Researcher: An arginine sits on a strand of our target, the CS domain of human cytochrome b5 reductase 4, between acidic side chains of a 71-residue minibinder.
The target sequence is PSYPSYDWFQTDSLVTIAIYTKQKDINLDSIIVDHQNDSFRAETIIKDCLYLIHIGLSHEVQEDFSVRVVESVGKIEIVLQKKENTSWDFLG
The starting binder is GEKERFMYRNKKGRTFYLDVIETPNFIDAYVSSDYDFTPEVRERIESFIRLIAELDLGGGKPIEFHFRKVN

This is the structural model for those sequences.
């Protein structure tokens, strides 16, 4: 599998994980996100290559999430809600 | 207006697709799913999307939600 670079940012209530695949033909429907309270896993297949991110989060998140694709830069953005509205010093 | 497509998944694992269209004066969010839009489901989706809109859009524009159950 490929392990793409990623970045993150936050608001009082949200954490966004930005995953940089460097691929322009990302299918939103092919993105699988599996997470629990403090665990985050995302994977997708692009041109028969598996892209994988697995992060132990520093704080807990709620169960719902959203996903969008920014095709111009090959970026996947996944938005999670914090369980506690506190500032995170690091993602995990 | 500019159109963006989101996927939202709730705590029960149900998937909802949103087409969000931004115009100069407002945002239209078209939400589709094969799952029923109970009041609780609608409220949760609206709350989550409003938080994202504050992040991406700087806030301030009213958002109109349009829910459609599809096959």
């Amino acid at each position: 599998p490929s392990y793409p670079s990623y970045d993150w940012f936050q608001t009082d209530s949200l954490v966004t994980i930005a995953i940089y695949t460097k691929q322009k033909d990302i299918n939103l429907d092919s993105i699988i996100v599996d997470h629990q309270n403090d665990s985050f896993r995302a994977e997708t297949i692009i041109k028969d290559c598996l892209y994988l991110i697995h992060i132990g989060l520093s704080h807990e998140v709620q169960e719902d999430f959203s996903v969008r694709v920014v095709e111009s830069v090959g970026k996947i953005e996944i938005v999670l809600q914090k369980k506690e509205n506190t500032s995170w010093d690091f993602l995990g | 207006g500019e159109k963006e497509r989101f996927m939202y998944r709730n705590k029960k694992g149900r998937t909802f697709y949103l087409d969000v269209i931004e115009t100069p004066n407002f945002i239209d969010a078209y939400v589709s799913s094969d799952y029923d839009f109970t009041p609780e489901v609608r409220e949760r989706i609206e709350s989550f999307i409003r938080l994202i809109a504050e992040l991406d859009l700087g806030g301030g524009k009213p958002i109109e939600f349009h829910f459609r159950k599809v096959n």
How do they meet?

Modeller: That arginine, R68, forms salt bridges with binder E4 and D56. The binder's first strand pairs with the backbone of target F65 and V67, while its first helix lays F48, L51, I52 and L55 against the target's sheet. All structures here are predicted, and the outcomes are computed from them rather than measured.

Researcher: What happens with F48H, L51G and L55Q in that helix?

Modeller: The variant ranks far better and becomes the parent for further mutations. H48 keeps the phenylalanine's contacts with target F65, S66 and V79 and adds hydrogen bonds to S66 and Q81. Q55 still lies against target F9 and T11 but also bonds to T16, while G51 nearly lets go of L14. Polar side chains plausibly suit this partly polar surface, though no mutation can take the credit alone.

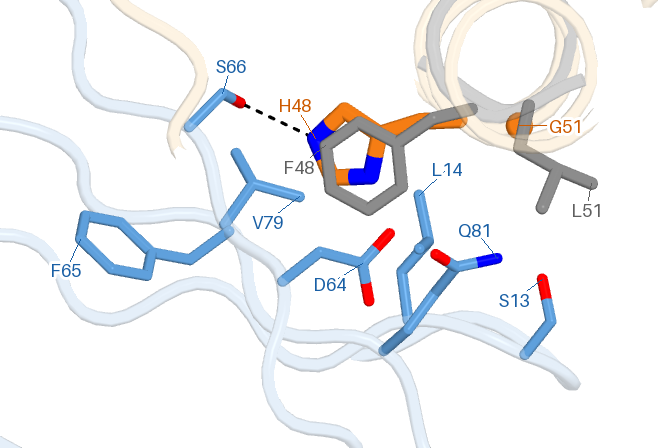
F48H and L51G are shown near target L14, S66 and Q81, with old side chains gray, new ones orange and target residues blue. Here and below, any dashes link polar atoms that lie close in one sampled model; the discussion ignores those that don't recur across predictions.

Researcher: And F6E and Y8L in the first strand, with K11H in the following loop?

Modeller: That ranks worse than the parent. L8 loses the tyrosine's hydrogen bond to target D64 and only grazes F65 and S66. E6 and H11 still touch target R68 and E63 respectively, but binder E4 loses its salt bridge. The loss at position 8 is a likely contributor, though it is not isolated.

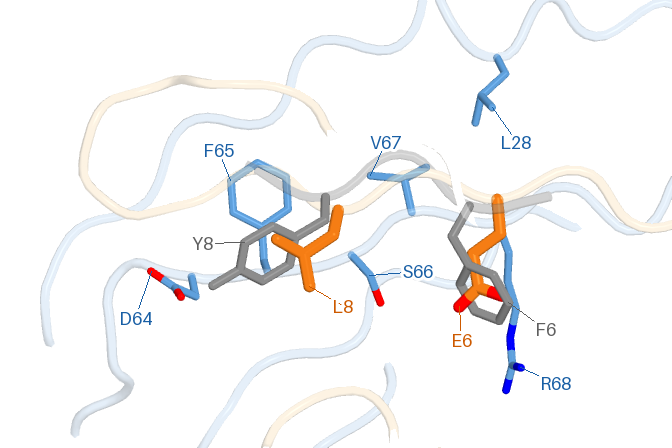
F6E and Y8L appear beside target D64, F65, S66 and R68.

Researcher: What about I52E in the helix?

Modeller: It ranks lower. Glutamate keeps the isoleucine's contact with target V79 and adds a hydrogen bond to S66, while binder Y8 loses touch with that serine. Placing a charge against a valine may cost more than the new bond returns.

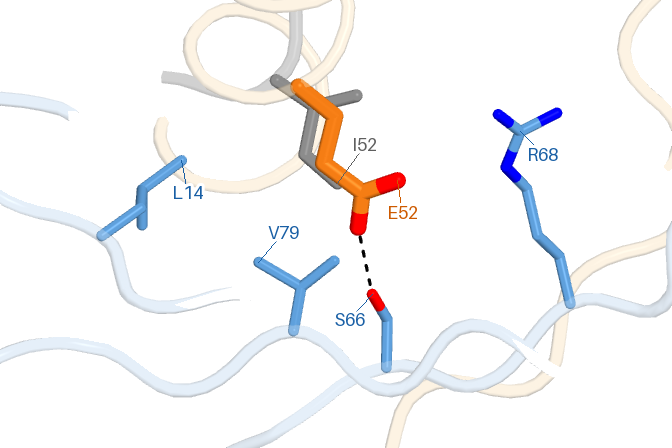
I52E is drawn with target S66, R68 and V79.

Researcher: Suppose the helix takes H48F and I52W together.

Modeller: The rank is about the same, so the parent stays. F48 gives up the histidine's hydrogen bonds but spreads onto target D64 and L80. W52 leaves target V79 and only brushes L14 and R68. Gains and losses may cancel, and histidine is evidently not the only workable ring at 48.

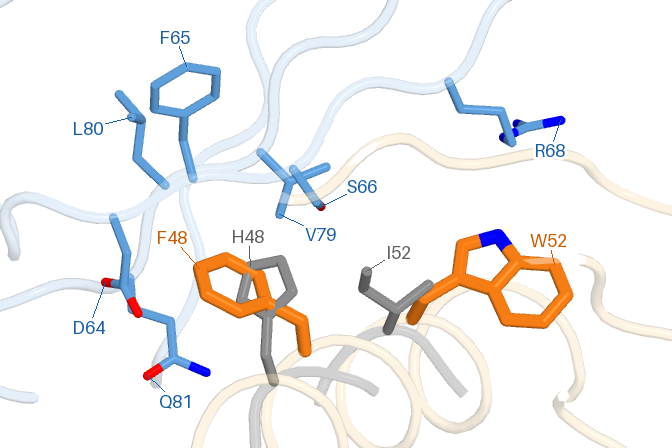
H48F and I52W are shown with target F65, S66, R68, V79 and L80.

Researcher: How does F6Y in the first strand fare?

Modeller: It ranks level with the parent and is not kept. The ring still rests against target R68, and the tyrosine adds a hydrogen bond to it, with no evident benefit.

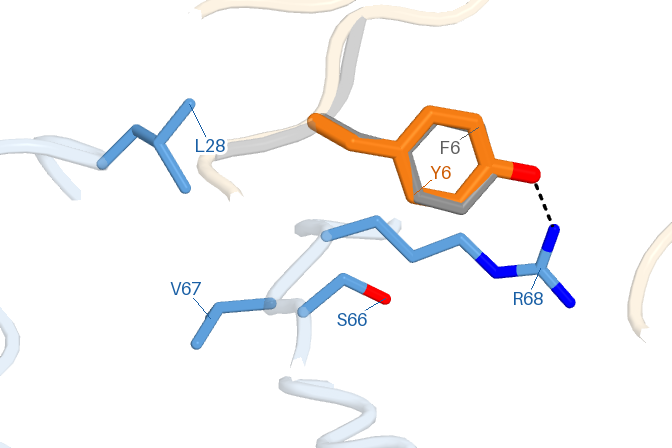
F6Y appears alongside target S66, V67 and R68.

Researcher: And E4Y, earlier in that strand?

Modeller: This variant ranks better and is the new parent. The salt bridge to target R68 gives way to a tyrosine lying against the arginine, and binder F6 now reaches target S66. Aromatic rings often pair well with arginine, which may help here, although other contacts shift too, with binder I52 leaving target V79.

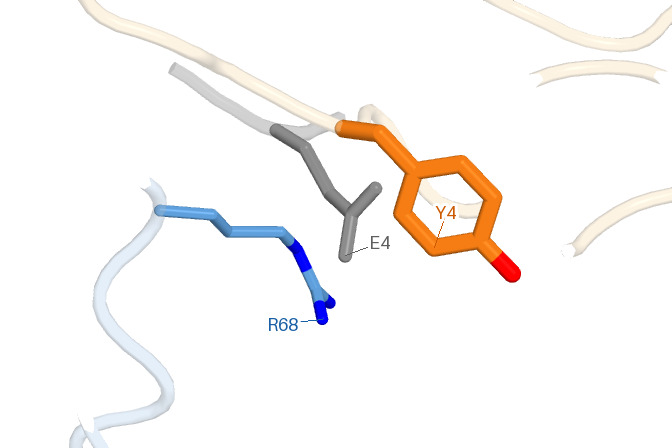
E4Y is drawn next to target R68.

Researcher: With Y4 in place, what does F6Y do?

Modeller: The ranking is essentially unchanged, and the parent keeps F6. Tyrosine retains the contacts with target S66 and R68 and extends to V67, so either ring seems to fit.

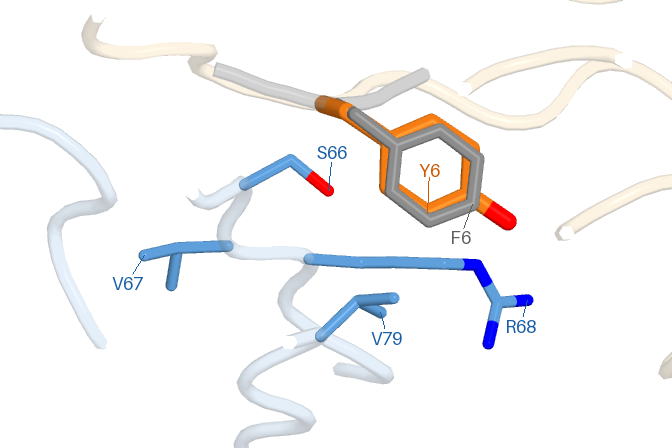
F6Y is shown with target S66, V67, R68 and V79.

Researcher: What about Y8F, further along the strand?

Modeller: It ranks far worse. The ring still meets target D64 and S66, but without the hydroxyl the hydrogen bond to D64 is gone. Binder Y4, F6 and H48 also lose contact with target R68, S66 and F65 respectively. Since only the hydroxyl is removed, I infer that its bond helps seat the wider interface.

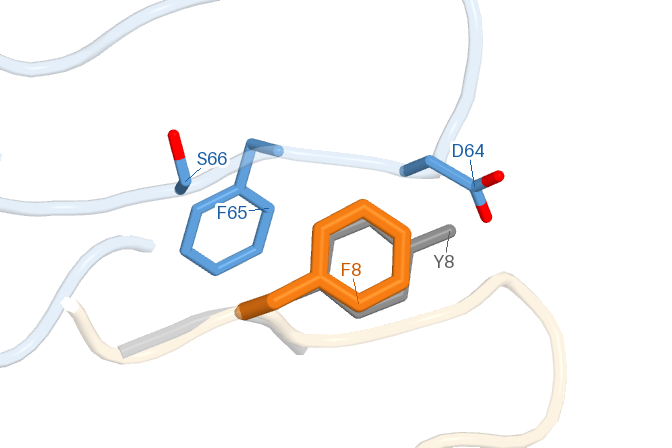
Y8F appears beside target D64, F65 and S66.

Researcher: And G51L, restoring the starting residue in the helix?

Modeller: Leucine ranks lower than glycine. Where glycine only skims target S13 and L14, leucine presses against both and Q81, yet binder Y4 and F6 come away from target R68 and S66. Bulk here may shift how the binder sits, at the strand's expense.

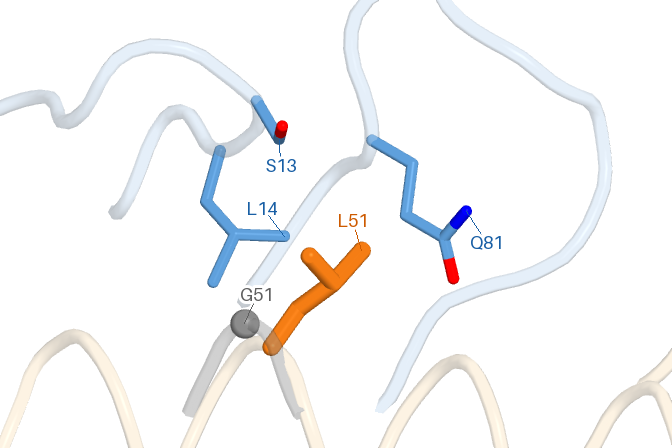
G51L is drawn with target S13, L14 and Q81.

Researcher: How about S47H, H48T and Q55S, all helical?

Modeller: Together they rank far lower. H47 bonds to target S13 instead of Q81. T48 picks up a bond to target Q81 but abandons F65, S66 and V79. S55 loses the bond to target T16 and scarcely reaches F9 and T11. The shorter side chains at 48 and 55 probably leave the helix poorly supported, but their effects cannot be separated from that of S47H.

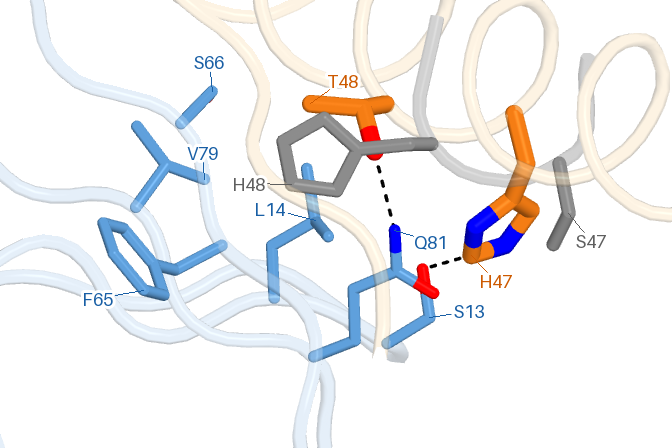
H48T and S47H are shown near target S13, F65, S66, V79 and Q81.

Researcher: What comes of Y8N and R9Y in the first strand?

Modeller: The pair ranks worse, and the binder shifts position. N8 still bonds to target D64, but the tyrosine's ring contacts are gone. Y9 pairs its backbone with target E63 in place of F65 and touches H35 and Q36, while binder M7 loses its backbone bond to target V67. Disturbed strand pairing is a likely cause.

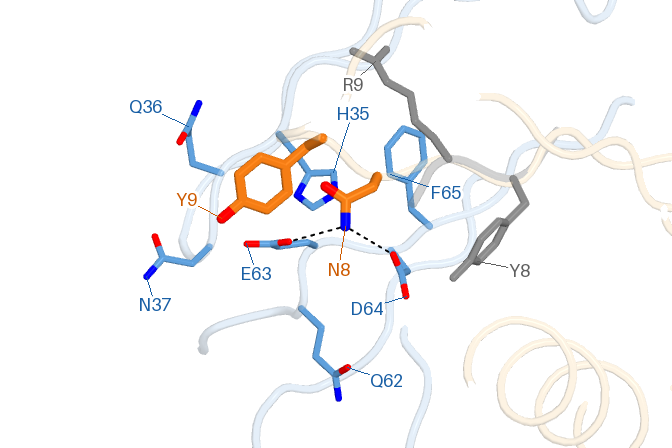
R9Y and Y8N appear near target H35, Q36, E63 and D64, with the old binder laid onto the new pose.

Researcher: And F6Y combined with Y35N, in a binder loop?

Modeller: That ranks slightly higher, and both mutations carry forward. Y6 again adds contact with target V67. F6Y alone makes no difference on this same parent, which points to Y35N or the combination. Neither residue at 35 steadily touches the target, so the contacts leave the small gain unexplained.

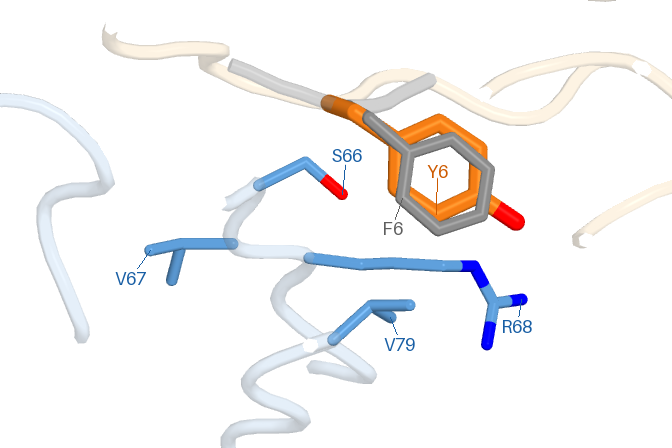
F6Y is drawn beside target S66, V67, R68 and V79.

Researcher: What of R9L in the strand with H48W in the helix?

Modeller: The variant ranks far worse. L9 preserves the backbone bond to target F65, and W48 keeps the histidine's contacts while adding target D64, L80 and Q81. Binder Y6 loses target V67, but that hardly explains such a drop. Tryptophan might crowd the site, or the arginine's charge might matter near acidic target E63 and D64.

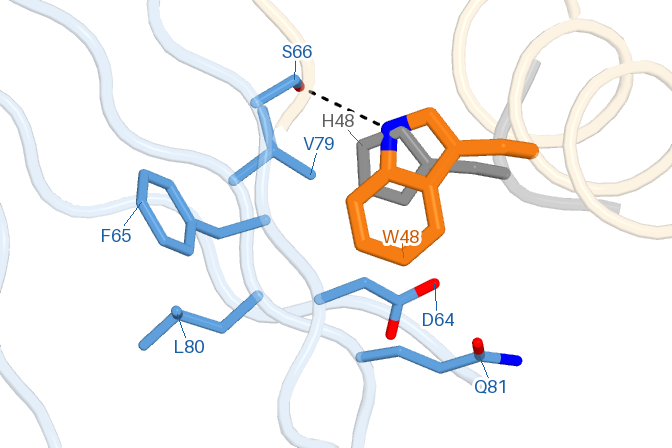
H48W is shown among target D64, F65, S66, V79, L80 and Q81.

Researcher: How do M7L, K11R and H48T do, spanning strand, loop and helix?

Modeller: They rank lower than the parent. L7 maintains the methionine's contacts with target L28 and V67, and R11 stays against E63. T48 again trades target F65, S66 and V79 for a bond to Q81, making it the likeliest cause, though not an isolated one.

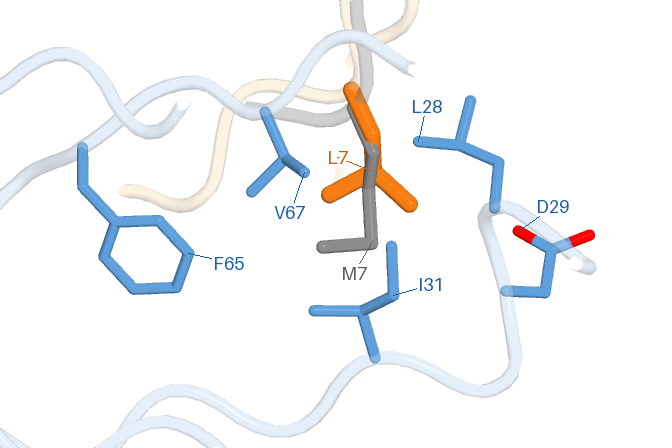
M7L appears with target L28, F65 and V67.

Researcher: And Y4D in the first strand?

Modeller: It ranks about even, so Y4 stays. Aspartate still lies against target R68 and adds a salt bridge, while binder Y6 and D56 gain a hydrogen bond and a salt bridge to that arginine. A ring is therefore not required at 4, and a short acid seems to serve as well.

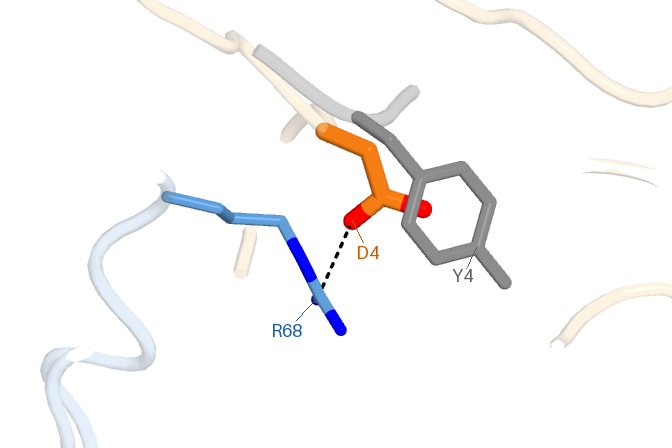
Y4D is shown beside target R68.

Researcher: What about Y6V in the strand with S47T in the helix?

Modeller: Those rank worse. V6 touches target R68 but no longer S66 or V67, and T47 loses the serine's hydrogen bond to target Q81. Binder H48 also sits less closely against target S66. Either mutation could be responsible.

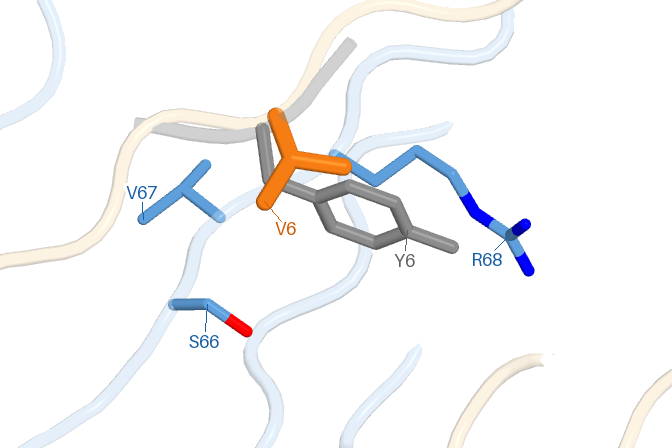
Y6V is drawn with target S66, V67 and R68.

Researcher: Which design ranks highest overall?

Modeller: The one carrying E4Y, F6Y, Y35N, F48H, L51G and L55Q. It ranks far better than the start, and its interface is predicted with confidence.
Its sequence is GEKYRYMYRNKKGRTFYLDVIETPNFIDAYVSSDNDFTPEVRERIESHIRGIAEQDLGGGKPIEFHFRKVN

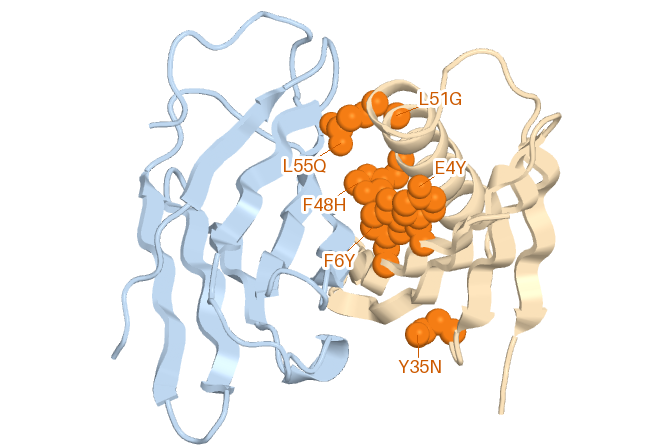
The whole final complex has the target in pale blue and the binder in pale orange, with side chains that differ from the start as orange spheres.

Researcher: So what does this target want from a binder?

Modeller: The predictions favor a strand whose positions 7 and 9 pair with the backbone of target V67 and F65. Between them they favor tyrosine at 8, offering target D64 both a ring and a hydroxyl. Beside target R68, tyrosine or aspartate serves at binder position 4, and phenylalanine or tyrosine at 6.

On the helix, they favor a moderate ring such as histidine at 48, over target F65, S66 and V79, and glycine rather than leucine at 51. The best design also bonds S47 to target Q81 and Q55 to target T16, though neither position is varied alone.

The predictions argue against removing the hydroxyl at 8 or putting glutamate at 52. Less certainly, since these come in combinations, they disfavor replacing binder R9, losing the ring at 6, or using threonine or tryptophan at 48. Extra contact alone is a poor guide to predicted binding on this surface.